Scientist: The target is a DinB family protein from Lysobacter, and the site is a patch of loops bordered by helices and strands. The binder is a nanobody.

Target sequence: MQQSIAALIAALAQFPQHLRTHYATIPPARARFRPATWDGCPSEHFDPLEQLWHVRDIERDGYHVRFRRTLEEDAPVLADIDSYALAASKGERGTAEQALDEFADARAHTVGMLSALTAEQLDRPAQFEGYGPITVRGLMHLLCSHDHQHLSGLQWLAAKGQE

Starting nanobody: EVQLVESGGGLVQPGGSLRLSCVGSGRSISLYNIGWYRQAPGQEPEFLARILRDGSTNYADSVKGRFTISRDLAKSTVYLQMDYLKPEDTAVYYCNASLEPDSLKAWGQGTQVTVSS

Folding the sequences together gives this model.
Amino acid sequence: MQQSIAALIAALAQFPQHLRTHYATIPPARARFRPATWDGCPSEHFDPLEQLWHVRDIERDGYHVRFRRTLEEDAPVLADIDSYALAASKGERGTAEQALDEFADARAHTVGMLSALTAEQLDRPAQFEGYGPITVRGLMHLLCSHDHQHLSGLQWLAAKGQE
Amino acid sequence: EVQLVESGGGLVQPGGSLRLSCVGSGRSISLYNIGWYRQAPGQEPEFLARILRDGSTNYADSVKGRFTISRDLAKSTVYLQMDYLKPEDTAVYYCNASLEPDSLKAWGQGTQVTVSS
Repeated sequence: MQQSIAALIAALAQFPQHLRTHYATIPPARARFRPATWDGCPSEHFDPLEQLWHVRDIERDGYHVRFRRTLEEDAPVLADIDSYALAASKGERGTAEQALDEFADARAHTVGMLSALTAEQLDRPAQFEGYGPITVRGLMHLLCSHDHQHLSGLQWLAAKGQE
Repeated sequence: EVQLVESGGGLVQPGGSLRLSCVGSGRSISLYNIGWYRQAPGQEPEFLARILRDGSTNYADSVKGRFTISRDLAKSTVYLQMDYLKPEDTAVYYCNASLEPDSLKAWGQGTQVTVSS
């Protein structure tokens, strides 16, 4: 059964490089590209630079907090985060390279913590506000889903920019 | 993609009841988790209730026992039944659609509820 989470942890560990690789396909001049319409966008309507900073913000302000509270508290109520409000709260941001580096560092912390968990810890419960019960294991799946939502958004932007 | 329109708001006396409707179009409402929120002037938006794709429901503690969320997929509609209304329930009520937590949400325009004698 530990093998069932090993693949998920490996995917989480590899994602910073995937994000970096796909961002690199976008010319620097298009880092703030915004298309005329967003029909079909698989993520929030973030430009390429905003996509990077959002993934970093969700890691530190979302998932670090969610994992910590679920491991330390009895069935905590975890907040659903409004992505646009989170981005607005940050003010001016740095470069794409800074975002990618900060995300990779934050993800390494997540992977290190998850790799040390016992089976009992993986089954610890929380309540996700408005969505119901979830476990640490469930949060890992949601994080992986969120990663790929924003990778898809970035890929969509890359394709739109060539039109 | 999915578009949502709220209706059913209005003026009601304390202790009264209202049923709000959230009608979806463009995409099947069955594809989404549908939530109700409210926002009073000068206040942050407040989560009230959500019905998930599988039909299960979740409520904020502040309204549990007084508000009931339900849906009629044939009519592409999610309802919020509000009972025992208080002046503190006065707000603009919004519905939204989402696929999962932290995902992009589609919002309706809102409907005003005023609880006053």

With each chain numbered sequentially, how do the two meet?

Colleague: Every structure and outcome here is a prediction, with no binding measurement behind it. The nanobody's framework and CDR loops gather around target G130 and Y131, while CDR3 also reaches target S43, E44, R66 and D80. Each round changes the incumbent, the best design so far, and is judged against it.

Scientist: What comes of D102H, in the binder's CDR3?

Colleague: It scores far below the starting design, which stays. Binder D102 forms a salt bridge with target R66, despite lying near the similarly charged target D80. The histidine variant cannot be placed reliably, so blaming the lost charge pair is an inference.

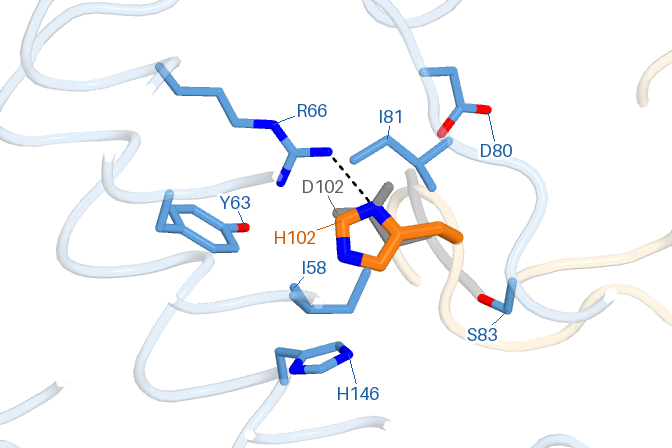
D102H near target R66 and D80, with the old side chain gray, the new one orange and target residues blue. Dashes in these pictures mark polar contacts in a single prediction; only those that persist from model to model count as bonds in the text.

Scientist: And R50Y, in CDR2?

Colleague: That is expected to be a much weaker binder and is dropped. Binder R50 rests against target Y131, while the tyrosine variant has no dependable binding geometry. An aromatic ring may be a poor substitute for a flexible, positive side chain here.

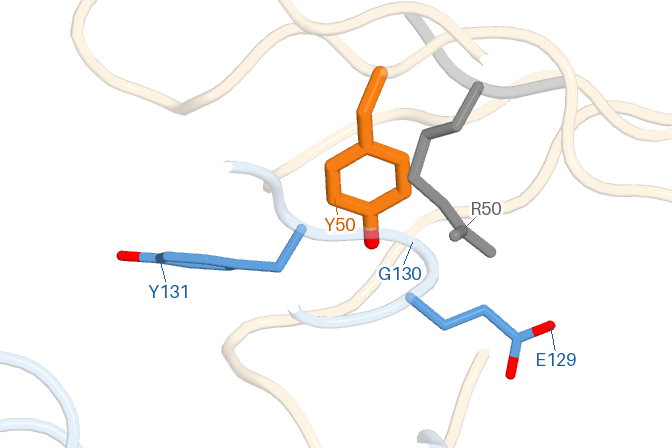
R50Y beside target E129, G130 and Y131.

Scientist: How do D102L and L104K fare together in CDR3?

Colleague: The pair scores far below the incumbent, so neither is kept. Leucine cannot reproduce the salt bridge to target R66, and lysine replaces a leucine lying against target S43 and E44. The resulting complex is uncertain, and the two effects cannot be separated.

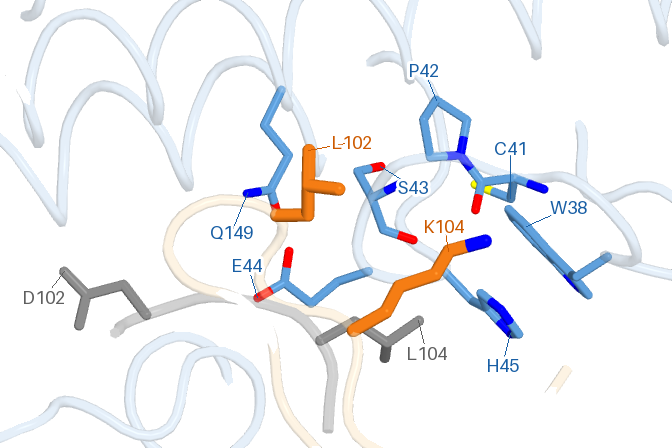
D102L and L104K laid onto the earlier design's pose, with target S43, E44, H45 and Q149.

Scientist: What about P101D, in the same loop?

Colleague: A much weaker binder is expected, and proline stays. Binder P101 nestles among target F128, Y131 and L142. No trustworthy placement emerges for the variant, but a carboxylate would probably be costly in such hydrophobic surroundings.

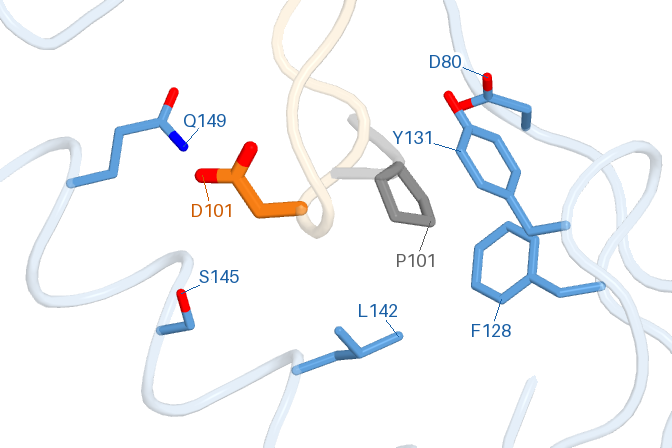
P101D laid onto the earlier design's pose, with target F128, Y131 and L142.

Scientist: What does K105L do, further along CDR3?

Colleague: It scores above the starting design and becomes the incumbent. The lysine's salt bridge to target D80 gives way to leucine packing against target S43 and E44. Elsewhere, binder E1 gains a backbone hydrogen bond to target D39 and binder F47 meets target E129, while binder N33 leaves target Y131. The new contacts apparently outweigh the losses.

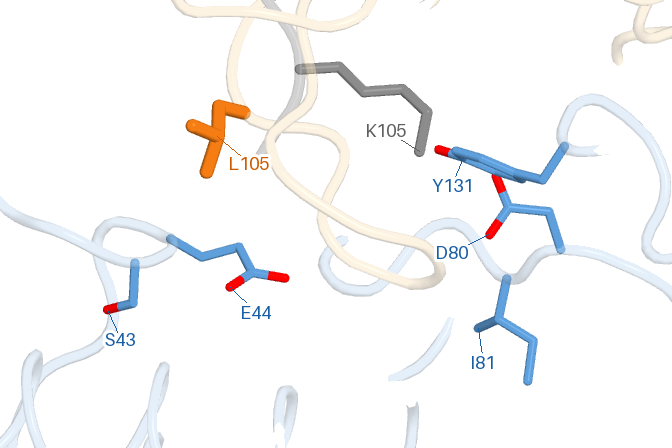
K105L with target S43, E44 and D80.

Scientist: And its neighbour, with L104P?

Colleague: This scores below the incumbent and is set aside. Binder L104 now lies against target D82, whereas proline only grazes that area. Binder L105 also loses target E44. Although binder D102 gains contacts with target I81 and S83, they seem not to compensate.

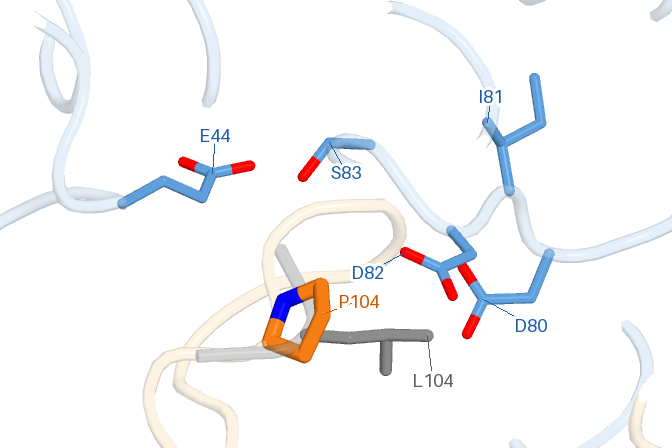
L104P near target E44, D82 and S83.

Scientist: How does N58Y in CDR2 compare?

Colleague: It scores about level, so asparagine remains. Binder N58 hydrogen-bonds to the backbone of target G130 and G132. Tyrosine loses those bonds but lies along target G130, Y131 and G132, plausibly an even trade.

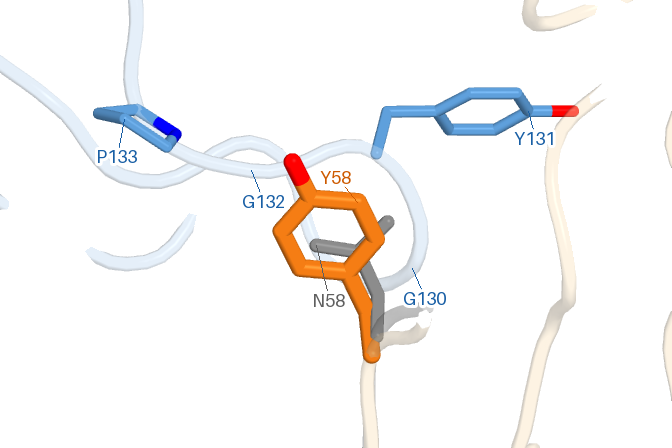
N58Y alongside target G130, Y131 and G132.

Scientist: Suppose R50K in CDR2 comes with L104N in CDR3?

Colleague: That design is expected to be a stronger binder, and both changes carry forward. In the incumbent, binder R50 pairs with target D80 and touches Y131. Lysine keeps both contacts, adding a hydrogen bond to target Y131 and packing against G130. Asparagine retains the leucine's contact with target D82 and bonds to the backbone of target I81. Binder W107 also gains a hydrogen bond to target D82. Neither change can take the credit alone.

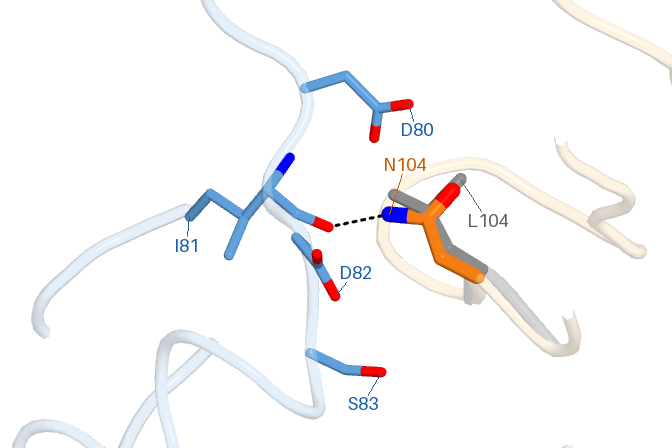
L104N beside target I81 and D82.

Scientist: What happens with E100G in CDR3?

Colleague: It scores above the incumbent and replaces it. The glutamate's hydrogen bond to target S145 goes, and the glycine backbone bonds to target Y131. Shedding a charged side chain may let the loop settle better against that tyrosine.

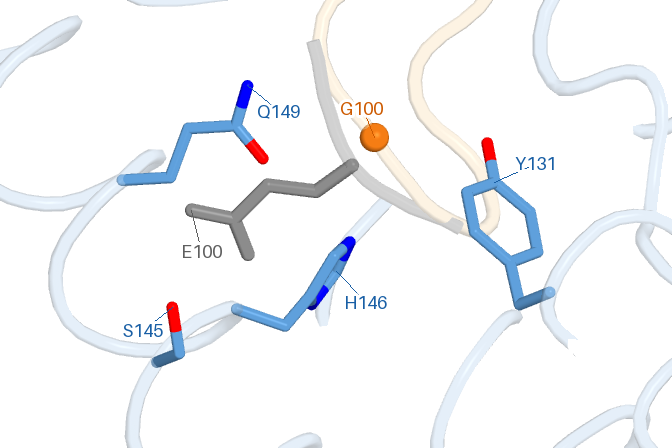
E100G with target Y131, S145 and Q149.

Scientist: And D102F in that loop?

Colleague: The expectation is a far weaker binder, so aspartate stays. By now binder D102 touches target I58, pairs with R66 and makes hydrogen bonds involving backbone at target D80 and I81. The phenylalanine variant finds no convincing fit, perhaps because a bulky, neutral ring cannot sustain that polar network.

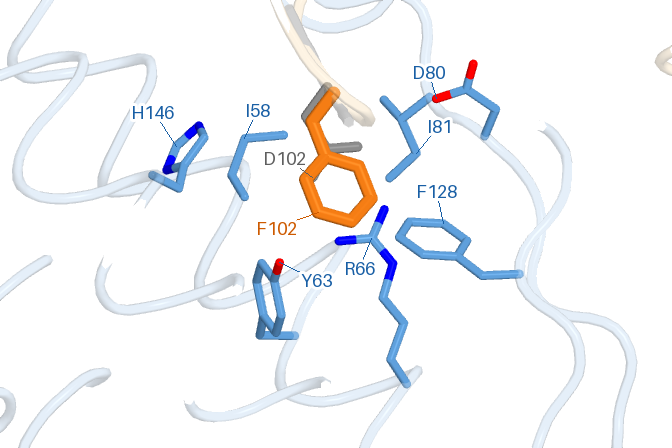
D102F among target I58, R66, D80 and I81.

Scientist: Where does S103T, also in CDR3, land?

Colleague: Roughly even with the incumbent, which keeps serine. Both hydroxyl side chains hydrogen-bond to target Q149. Threonine adds contact with target E44, without evident benefit.

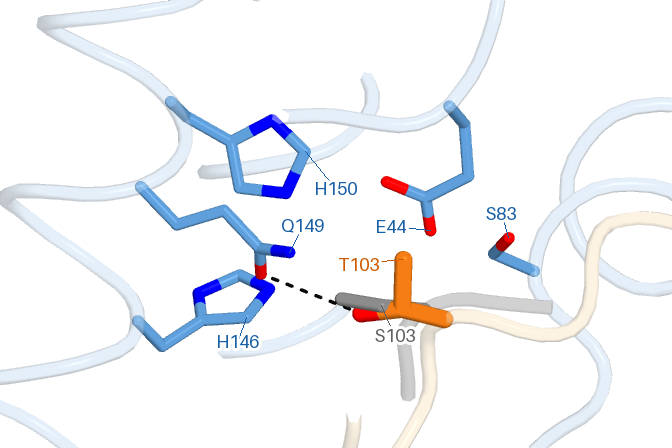
S103T near target E44 and Q149.

Scientist: What of N104H, next door?

Colleague: A stronger binder is expected, and histidine is adopted. Like asparagine, it sits against target D82, but it also touches and hydrogen-bonds to target D80. Binder S103 gains a hydrogen bond to target E44, while binder S98 loses one to target Y131. A polar ring spanning both aspartates seems to suit this acidic loop.

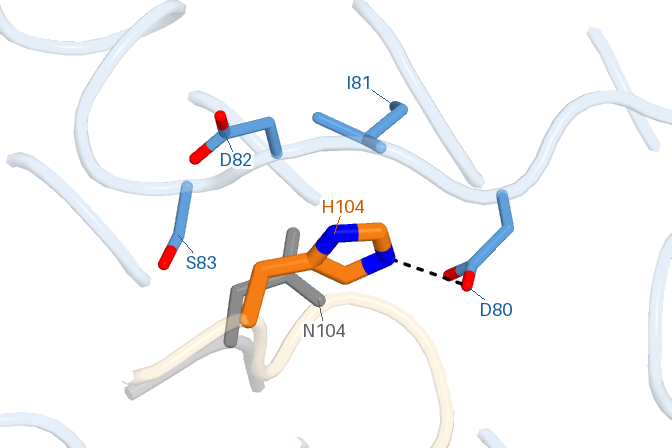
N104H beside target D80 and D82.

Scientist: With that histidine in place, how does D102F do?

Colleague: Again it scores far below the incumbent and is discarded. Binder D102 has its earlier contacts plus a backbone hydrogen bond to target S83, and the variant still lacks a credible docking position. The apparent need for aspartate survives the nearby change.

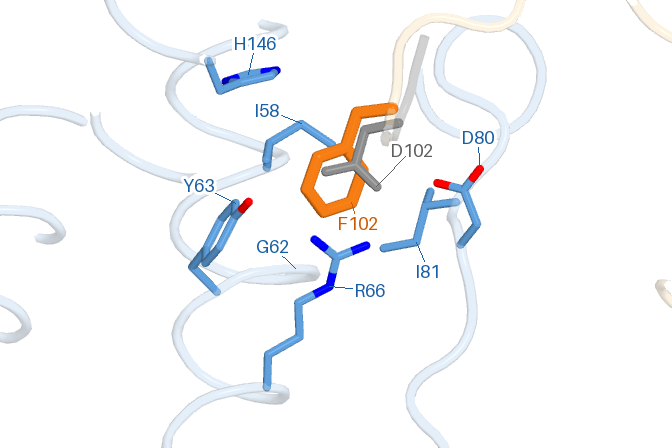
D102F with target I58, Y63, R66 and D80.

Scientist: What about K50R in CDR2 together with G100D in CDR3?

Colleague: Together they score far below the incumbent, and neither is retained. Arginine keeps the salt bridge to target D80 but trades the hydrogen bond to target Y131 for one to the G130 backbone. Aspartate loses the glycine's bond to target Y131 and only skims the surface. Both changes thus remove a bond to that tyrosine, although binder S98 regains one. Their shares of the damage are unknown.

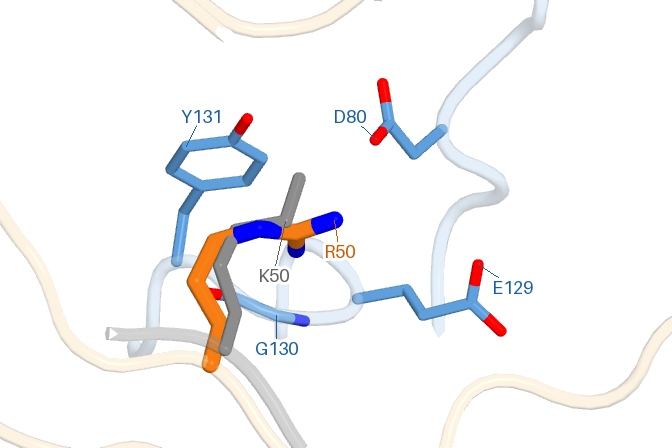
K50R near target D80, G130 and Y131.

Scientist: And K50V alone?

Colleague: It is expected to be a much weaker binder, so lysine stays. Valine still touches target G130 and Y131, but loses the salt bridge to D80 and the hydrogen bond to Y131. Binder G100 also loses its bond to that tyrosine. Taken with R50Y, this suggests the position needs reach and positive charge.

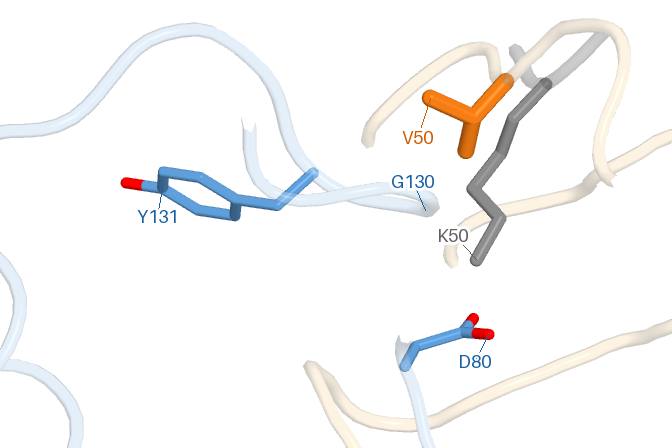
K50V with target D80, G130 and Y131.

Scientist: How does the round with L105M in CDR3 go?

Colleague: It scores about the same, and leucine is kept. Either side chain lies against target E44 and H45, so these two hydrophobic residues appear interchangeable here.

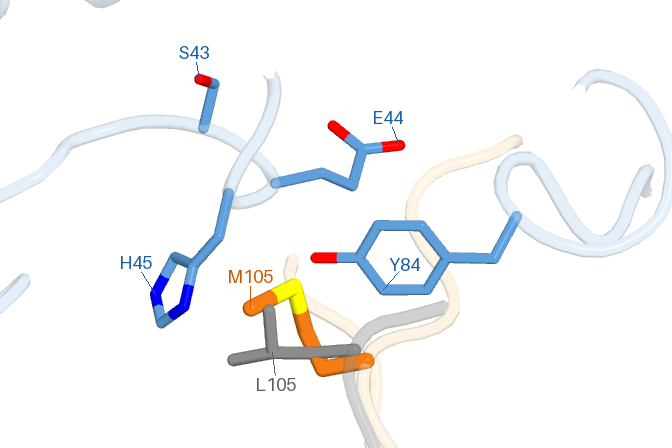
L105M beside target E44 and H45.

Scientist: What follows from L99Q with P101K, both in CDR3?

Colleague: The variant scores far below the incumbent, which stands. Binder L99 rests on target S43, whereas glutamine merely brushes target G130 and Y131. Lysine keeps the proline's contacts with target Y131 and L142 and adds a backbone bond to Y131, but loses F128. The nanobody shifts, and its F47 leaves target E129 and G130. Either change could be responsible.

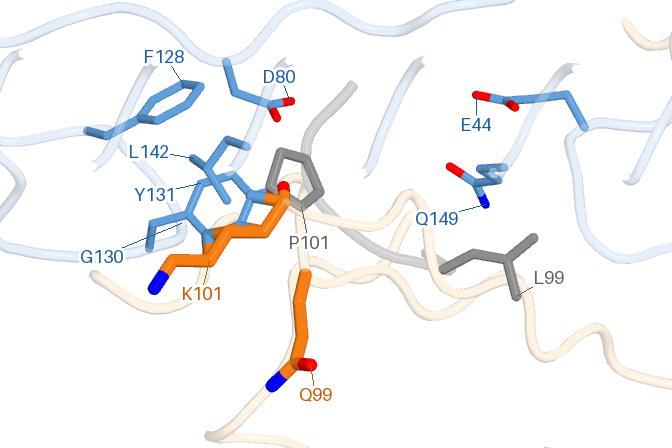
P101K and L99Q with target F128, G130, Y131 and L142.

Scientist: And P101F by itself?

Colleague: A far weaker binder is expected, and proline remains. Phenylalanine reaches target F128, G130 and Y131 but misses L142. The nanobody moves, taking its K50 and L52 off target Y131. Hydrophobicity alone seems insufficient, and the compact, rigid shape of proline probably matters.

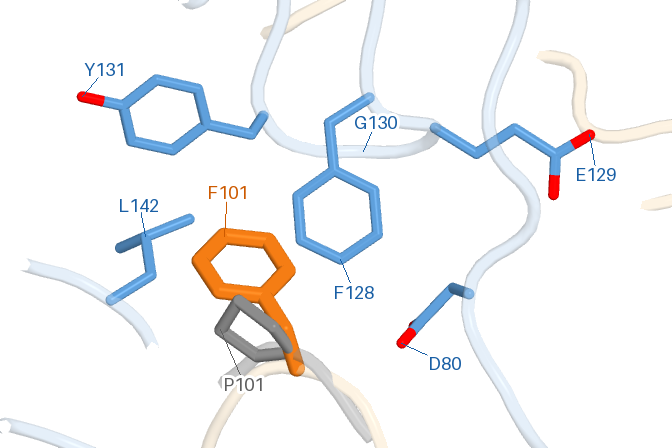
P101F near target F128, G130, Y131 and L142.

Scientist: Which design is best overall?

Colleague: The one carrying R50K, E100G, L104H and K105L relative to the start. It scores far above the starting nanobody, and its interface is predicted with confidence.

Final sequence: EVQLVESGGGLVQPGGSLRLSCVGSGRSISLYNIGWYRQAPGQEPEFLAKILRDGSTNYADSVKGRFTISRDLAKSTVYLQMDYLKPEDTAVYYCNASLGPDSHLAWGQGTQVTVSS

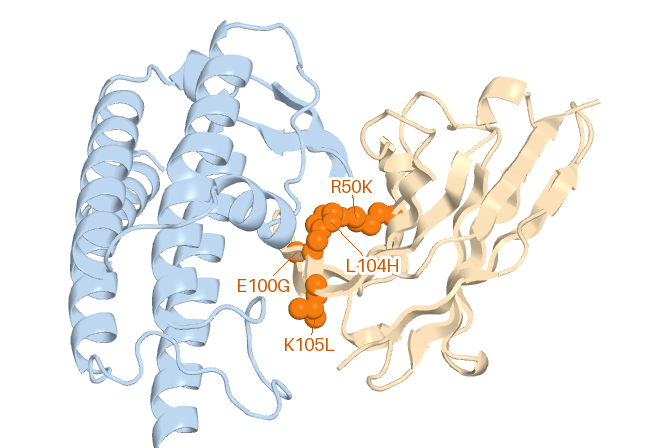
The whole final complex, with the target pale blue, the binder pale orange and side chains that differ from the start as orange spheres.

Scientist: So what does this target want from a binder?

Colleague: The predictions favor surrounding target Y131 while giving the acidic loop at target D80 and D82 polar partners. A long, positive side chain at binder position 50 links the two areas, as lysine does. In CDR3, they favor glycine at 100 for its backbone bond to target Y131, proline at 101 against target F128, Y131 and L142, and aspartate at 102 opposite target R66. Histidine at 104 suits the acidic loop, and leucine or methionine at 105 suits target E44 and H45.

Binder position 58 tolerates asparagine or tyrosine, and 103 serine or threonine. The predictions argue against neutral replacements at 50, charged or bulky residues at 101, giving up the aspartate at 102, and proline at 104.